# A nanobody interface on a Roadblock/LC7 protein

The target is a bacterial protein of the Roadblock/LC7 family. Its binding site combines short stretches of strand, an exposed hydrophobic loop, neighbouring helices and both ends of the chain.

Target sequence: MVPNKNTYTKTGSAELTKILAEMNEKGSFAISVLTDLQGFPIAYATTEGYDPERQAAVVAMVQKTAIQVKNHLGMGQTDEVCLFDEEGCRLVSRTFRVKNYELILALQIPDKHQSYRSLMNHSIKSIQRVWKL

Starting nanobody (VHH) sequence: EVQLVESGGGLVQPGGSLTLSCAASGFTISDLVMAWYRQAPGKKRELVAGIFPGSTPFYMDSVKGRFTISRDNAKNSVYLQMNSLRAEDTAVYYCATYLGVDEDDWLDVFTLWGQGTLVTVSS

Structure prediction before any mutation:
């Protein structure tokens, strides 16, 4: 059993990191990140075998895409963005609100057959419940 | 008690270079994602670059290849090396992080900002 490497995400993010790590484990997700609208990674969790460079690339790509779509098209609140590669790997992001914050939850799903919506919904609700400010 | 203090801003010519520093006090940055934001006159504050606890950086496209973020955990500091500066890089640059306080069954998270340091790129 390999130790959990998510313990280095810190201060205010400990509960958030736990929520993300549990979601990743249940859904076999490669990486998940929670950001604000500006793209700052508030919390993140990776599964075994992934490194910080991969985390940064995922965060930057998803955040850039989500911000551009919302701003350029004049659309209302973006619910979900999903990108597929040719092998069925998916990058999924959802915007949601907690108190006065707008946040983005993004994750990478390696297997095209993996279900994610229920787990993302539960994790978003968990984040909303522990975020009291 | 907790504080971020930026320094190193100034006036520089287009194509020039500048190094910004951010010193943290009252908390340790080694386990935190640290970031630089900037705000140009009349614009919204925007993320520029950040750096993970393991020192992996990430950059917005507008600065990739020109700016380099780094951290020195022993000095509790973060740096932004800015090269090939352009007029559009003129802004007040802010160091930032999210801090949180765990209290019982709830989490109080807030953004900590520095005062900012002005970078002016002009001919």
């Amino acid at each position: 059993m390999v130790p959990n490497k998510n313990t280095y995400t810190k201060t205010g993010s400990a509960e958030l990191t736990k929520i993300l790590a549990e979601m990743n484990e249940k859904g076999s997700f490669a990486i998940s990140v929670l950001t604000d609208l500006q793209g700052f990674p508030i919390a993140y969790a990776t599964t075994e075998g992934y490194d910080p460079e991969r985390q940064a690339a995922v965060v930057a790509m998803v955040q850039k895409t989500a911000i551009q779509v919302k701003n350029h098209l004049g659309m209302g609140q973006t619910d979900e963005v999903c990108l597929f590669d040719e092998e069925g790997c998916r990058l999924v992001s959802r915007t949601f609100r907690v108190k006065n914050y707008e946040l983005i939850l993004a994750l990478q799903i390696p297997d095209k057959h993996q279900s994610y919506r229920s787990l993302m919904n539960h994790s978003i609700k968990s984040i909303q419940r522990v975020w009291k400010l | 008690e907790v504080q971020l203090v930026e320094s190193g801003g100034g006036l520089v010519q287009p194509g020039g270079s500048l190094t910004l520093s951010c010193a943290a006090s009252g908390f340790t940055i080694s386990d935190l994602v640290m970031a630089w934001y900037r705000q140009a006159p009349g614009k919204k504050r925007e993320l520029v670059a950040g750096i993970f606890p393991g020192s992996t950086p990430f950059y917005m496209d507008s600065v990739k290849g020109r700016f380099t973020i780094s951290r020195d955990n022993a000095k509790n500091s973060v740096y932004l090396q800015m090269n090939s500066l352009r007029a559009e890089d003129t802004a007040v640059y802010y160091c930032a992080t999210y801090l949180g306080v765990d209290e019982d069954d709830w989490l109080d998270v807030f953004t900590l900002w520095g005062q900012g340091t002005l970078v002016t790129v002009s001919s």

Every structure and outcome here comes from prediction, and nothing has been measured. Residues are numbered sequentially along each chain, without an antibody scheme. Each variant is made from the running best, initially the starting nanobody, and compared with it.

## The hydrophobic loop and the C-terminal tail

The first variant combines Leu32→Thr and Val33→Tyr in CDR1 with Asp108→Trp in CDR3, and is inferior by the score. Originally, Leu32 rests against target Lys10, Val33 against target Phe40 and Pro41, and Asp108 against target Leu133. The variant cannot be placed reliably, and no single swap can be blamed.

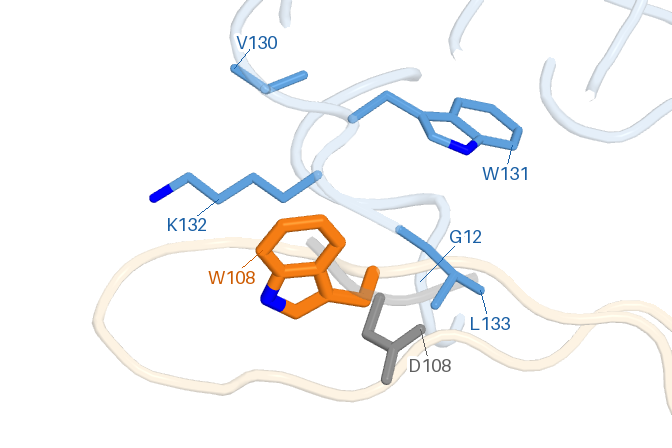
Asp108→Trp is overlaid on the earlier pose near target Trp131, Lys132 and Leu133, with the old side chain gray, the new one orange and target residues blue. Here and below, any dashes link polar atoms that lie close in one sampled model; some don't hold up in repeat predictions, and the text doesn't count them.

Together, the CDR3 swaps Leu99→Tyr, Leu107→Trp and Val109→Trp are predicted to be harmful. Leu99 has no steady partner, but Leu107 meets target Gly12 and Leu16, and Val109 meets target Gly12 and Trp131. The larger rings may crowd this space, though the new arrangement is uncertain.

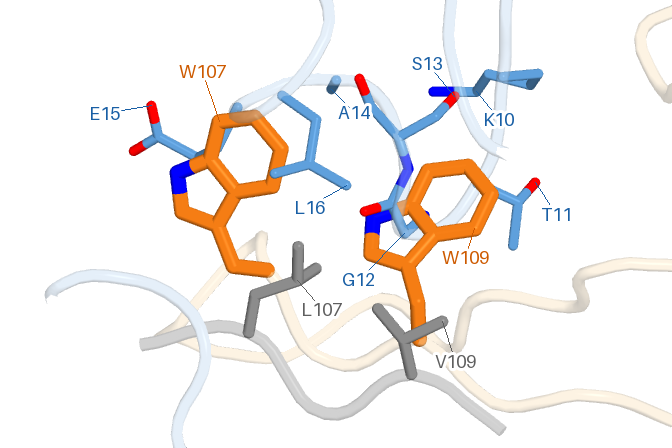
Leu107→Trp and Val109→Trp are laid onto the earlier pose beside target Gly12 and Leu16.

Thr97→Arg, at the base of CDR3, is inferior by the score. Threonine only grazes target Phe40, and arginine leaves no dependable pose. A long, charged side chain may fit poorly beside this hydrophobic patch.

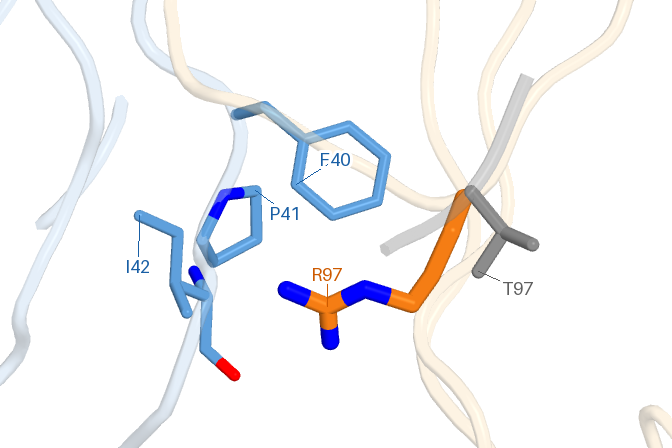
Thr97→Arg is superimposed on the earlier pose near target Phe40, Pro41 and Ile42.

Combining Phe52→Val in CDR2 with Tyr98→Glu and Leu107→Ile in CDR3 is predicted to be harmful. Phe52 covers target Pro41, Tyr44 and Ala56, while Tyr98 hydrogen-bonds to target Asp36. Valine offers less surface, glutamate could repel the aspartate, and isoleucine reshapes the side chain facing target Leu16. Without a reliable pose, these remain possibilities.

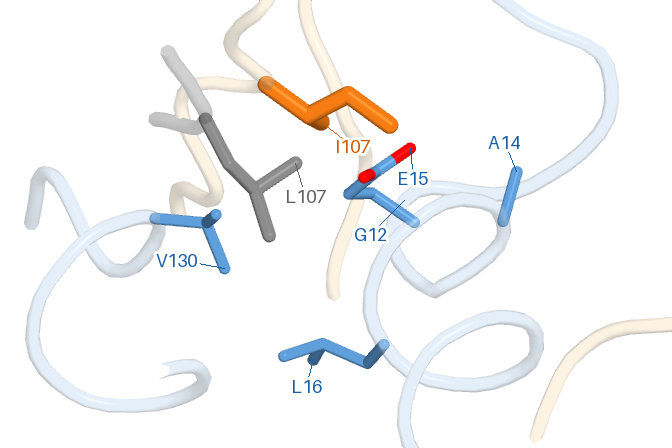
Leu107→Ile appears with target Gly12, Leu16 and Val130.

By the score, Thr97→Phe is inferior. The light touch on target Phe40 gives way to an uncertain placement. Since both arginine and phenylalanine fare poorly, limited room is a likelier explanation than charge alone.

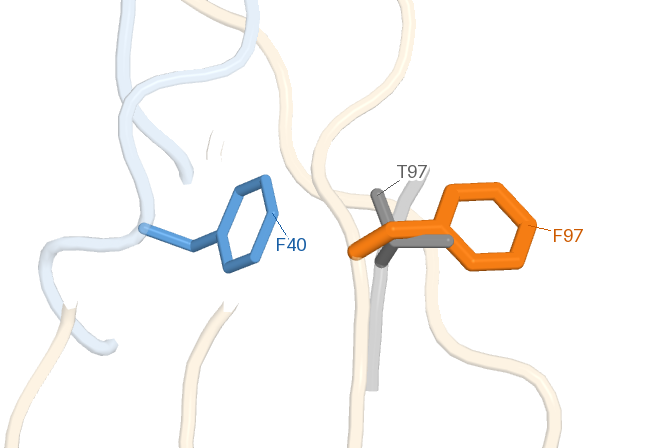
Thr97→Phe is overlaid on the earlier pose beside target Phe40.

In CDR2, Pro53→Tyr is predicted to be harmful. Proline scarcely reaches target Tyr44, yet the tyrosine variant has no well-defined pose. Proline's restricted backbone may help shape the loop.

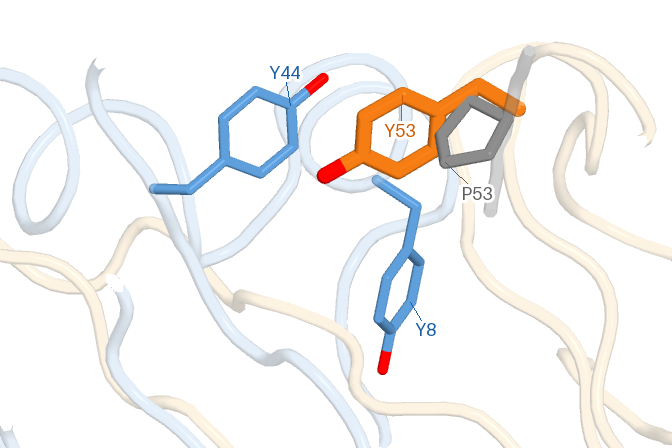
Pro53→Tyr is shown with target Tyr8 and Tyr44.

A CDR3 variant carrying Tyr98→Ser, Asp102→Asn and Trp106→Leu is inferior by the score. Tyr98 nestles among target Asp36, Phe40, Ile42 and Tyr101, Asp102 brushes target Ala14, and Trp106 lies against target Lys132. Lost aromatic surface is a plausible cost, although the new contacts cannot be assigned.

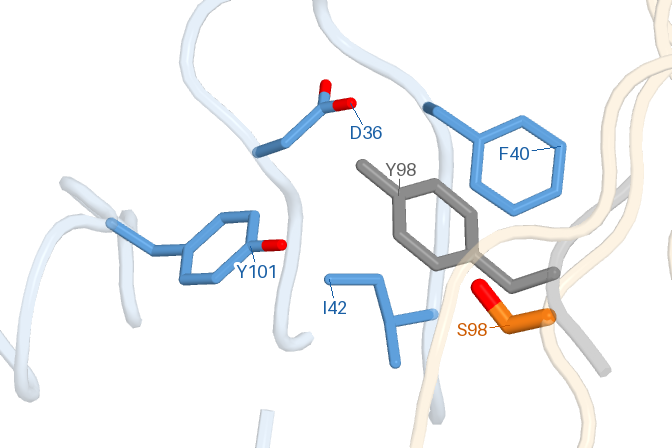
Tyr98→Ser is drawn among target Asp36, Phe40, Ile42 and Tyr101.

Ala35→Ser in CDR1 is predicted to be harmful, so the starting design remains the running best. Alanine's methyl group meets target Phe40, whereas serine yields no trustworthy pose. Burying a hydroxyl against that ring may cost hydration without supplying a replacement hydrogen bond.

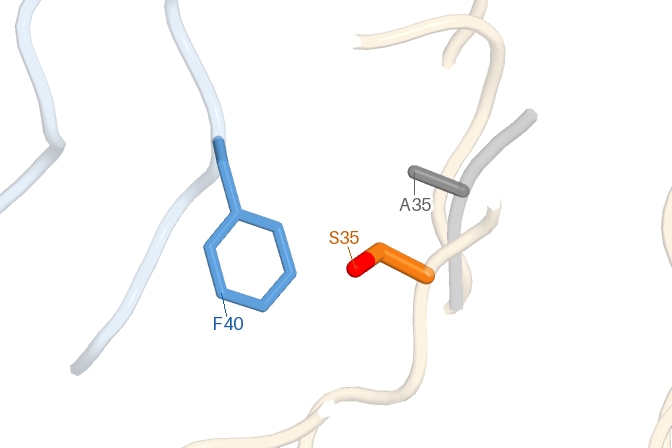
Ala35→Ser appears beside target Phe40.

## The approach to the first helix

The CDR3 swap Gly100→Phe is far superior by the score and gives the new running best. Glycine only skims target Thr11 and Gly12, while phenylalanine settles against target Gly12, Ser13, Leu16 and Ile42. The ring probably fills a hydrophobic space between helix and strand that glycine leaves empty.

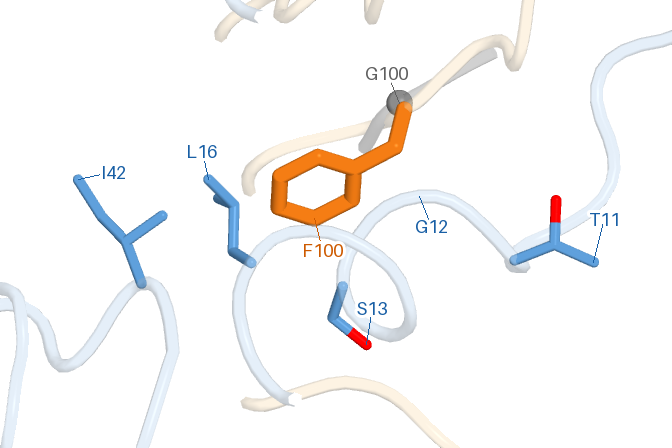
Gly100→Phe is shown with target Gly12, Ser13, Leu16 and Ile42.

Gly26→Trp, Pro53→Ile and Asp102→His, one in each CDR, are jointly predicted to be harmful. All the original residues make only glancing contact. Trp26 now reaches target Lys5, His102 hydrogen-bonds to target Glu15, and Ile53 still just brushes target Tyr44. These added contacts do not explain the decline.

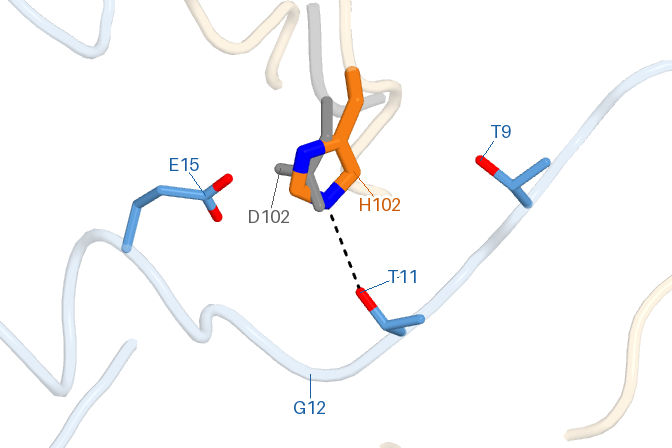
Asp102→His is drawn near target Thr9, Gly12 and Glu15.

## Around target Pro41

Alone, Val33→Tyr in CDR1 is far inferior by the score. Valine fits against target Phe40 and Pro41, but tyrosine leaves the complex poorly defined. The position seems to have room only for a compact side chain, which may also have counted against the first variant.

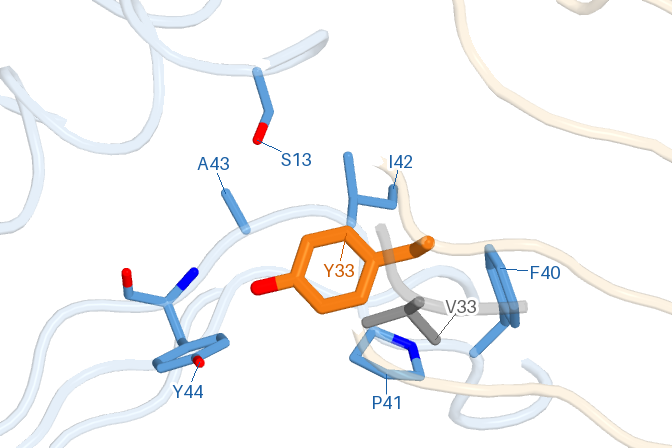
Val33→Tyr appears with target Phe40, Pro41 and Ile42.

Phe58→Leu in CDR2 is predicted to be very harmful. Phenylalanine lies against target Pro41, whereas leucine meets target Ala56 and Ala57, and binder Leu99 picks up target Tyr8. Aromatic rings pair well with proline, and the new contacts apparently fail to replace that pairing.

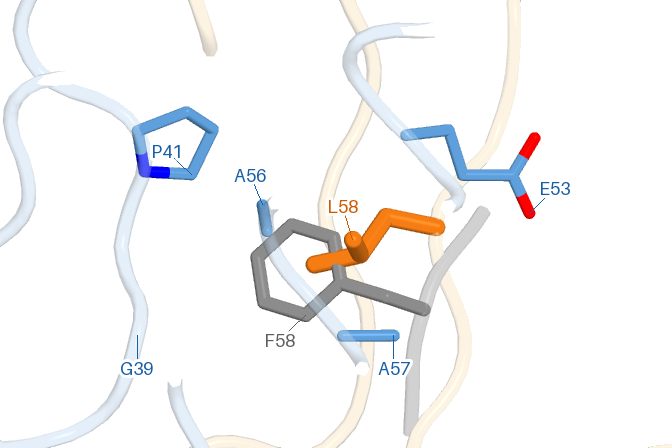
Phe58→Leu is shown near target Pro41, Ala56 and Ala57.

## CDR3 between the first helix and the tail

With Thr97→Ile, Leu107→Lys and Asp108→Pro, the design is far inferior by the score. In the running best, Thr97 grazes target Phe40 and Asp108 meets target Leu133. Leu107 touches target Leu16 and forms backbone hydrogen bonds with target Val130 and Lys132. The variant has no reliable pose. Added bulk at 97, buried charge at 107 or a constrained backbone at 108 could each contribute.

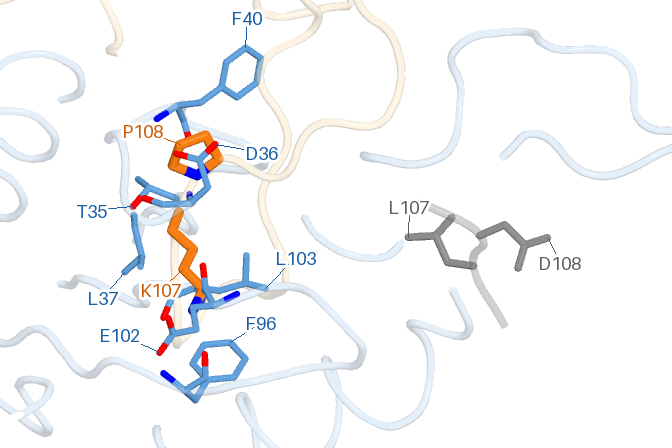
Leu107→Lys and Asp108→Pro are laid onto the earlier pose, with target Asp36, Leu37 and Phe40 drawn.

Glu103→Gly is predicted to be helpful and joins Phe100 in the running best. Glutamate has no steady partner, and glycine only brushes target Glu15. Nearby, however, binder Asp102 gains contact with target Ser13 and Ala14, and the backbone of binder Asp105 hydrogen-bonds to target Glu15. Greater flexibility, or less negative charge near that glutamate, may let the loop settle closer.

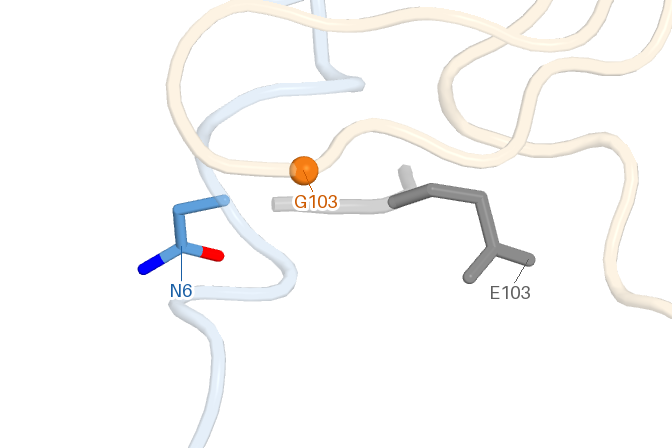
Glu103→Gly is drawn with target Asn6.

Leu107→His is inferior by the score. Leucine contacts target Leu16, Val130 and Trp131, but histidine keeps only Val130 and loses the backbone pairing. Binder Asp102 also leaves target Ser13 and Ala14, gaining a backbone hydrogen bond to target Thr7. A polar ring probably sits poorly in this hydrophobic niche and shifts the loop.

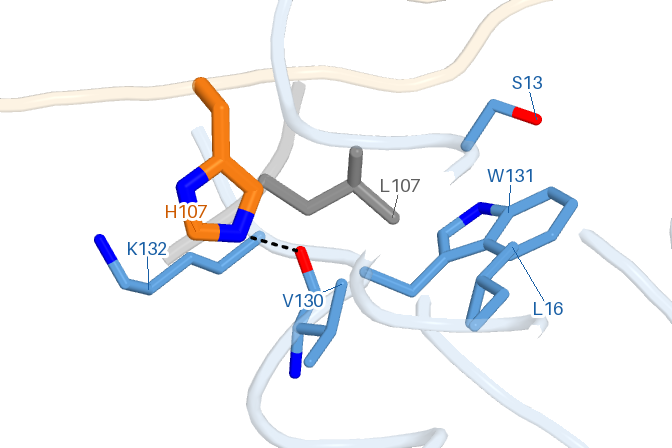
Leu107→His appears among target Leu16, Val130, Trp131 and Lys132.

Asp31→Glu in CDR1, with Asp102→Glu and Thr111→Arg in CDR3, is superior by the score, and all three swaps are carried forward. Glu31 rests on target Thr11, where aspartate only skimmed the loop. Glu102 keeps the hydrogen bonds to target Ser13 and Ala14 and also reaches the backbone of target Glu15, an arrangement suited to a carboxylate capping the start of a helix.

Where Thr111 hydrogen-bonds to target Tyr101, Arg111 does so through its backbone, adding a salt bridge with target Asp36 and a hydrogen bond to target Gln38. Longer reach may help at each position, but the contributions cannot be separated.

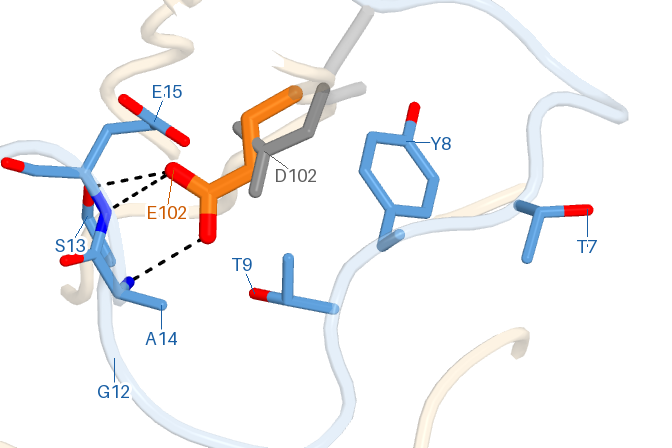
Asp102→Glu is shown with target Thr9, Ser13, Ala14 and Glu15.

The combination of Gly103→Asn, Leu107→Thr and Arg111→Leu is predicted to be strongly harmful. Asn103 loses glycine's light touch on target Glu15, and Thr107 retains only glancing contacts, without the backbone pairing. Leu111 keeps the backbone bond to target Tyr101 but cannot bond to target Asp36 or Gln38 as arginine does. Both hydrophobic and polar losses may matter.

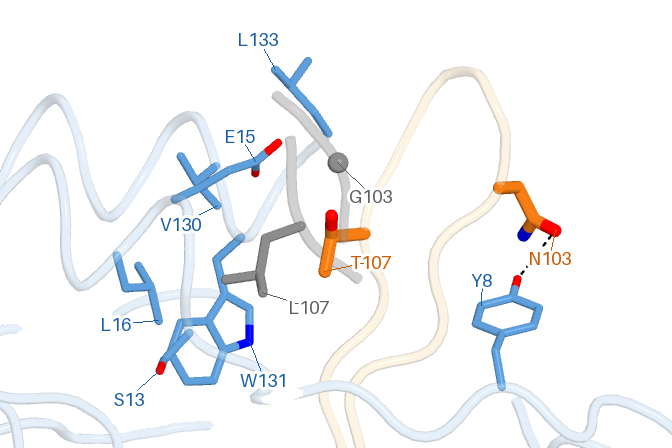
Leu107→Thr and Gly103→Asn are drawn with target Glu15, Leu16, Val130 and Trp131.

By the score, Leu107→Pro is far inferior. Leucine's seat among target Leu16, Val130 and Trp131 gives way to an unresolved pose. Proline lacks both leucine's reach and a backbone NH, so it probably disrupts the side-chain fit and the pairing with target Val130 and Lys132.

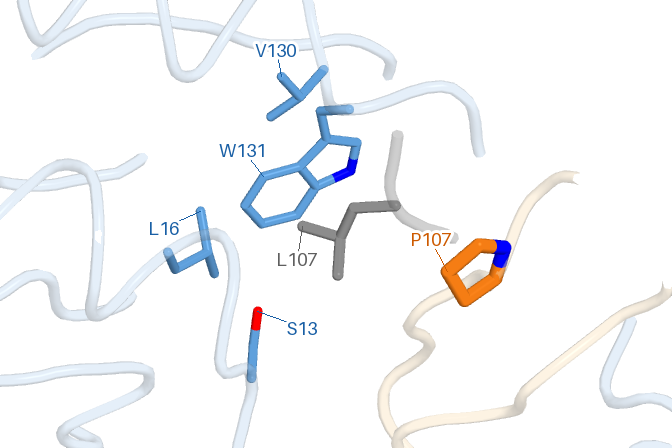
Leu107→Pro is superimposed on the earlier pose near target Leu16, Val130 and Trp131.

## The whole interface

The overall best carries Asp31→Glu, Gly100→Phe, Asp102→Glu, Glu103→Gly and Thr111→Arg. It is far superior to the start by the score, and its interface is confidently predicted.

Final sequence: EVQLVESGGGLVQPGGSLTLSCAASGFTISELVMAWYRQAPGKKRELVAGIFPGSTPFYMDSVKGRFTISRDNAKNSVYLQMNSLRAEDTAVYYCATYLFVEGDDWLDVFRLWGQGTLVTVSS

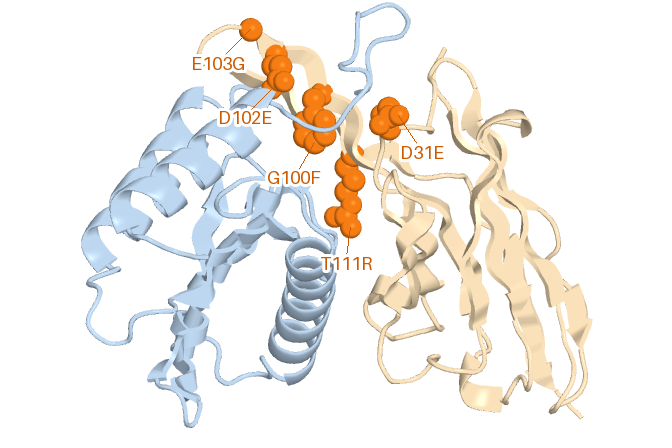
The final complex shows the target in pale blue and the binder in pale orange, with side chains that differ from the start as orange spheres.

The predictions favor a binder that surrounds target Phe40 and Pro41 with compact nonpolar side chains at 33 and 35 and an aromatic ring at 58. In CDR3, they favor phenylalanine at 100, reaching target Leu16 and Ile42, flexible glycine at 103, and leucine at 107 with its backbone paired to the target's tail. Binder Phe52, Tyr98, Glu31, Glu102 and Arg111 also suit the modelled interface, although their support comes from combined swaps.

The predictions disfavor bulky side chains at binder positions 33 and 97, a hydroxyl at 35, tyrosine in place of Pro53 and loss of the ring at 58. Every variant that replaces binder Leu107 is also inferior by the score.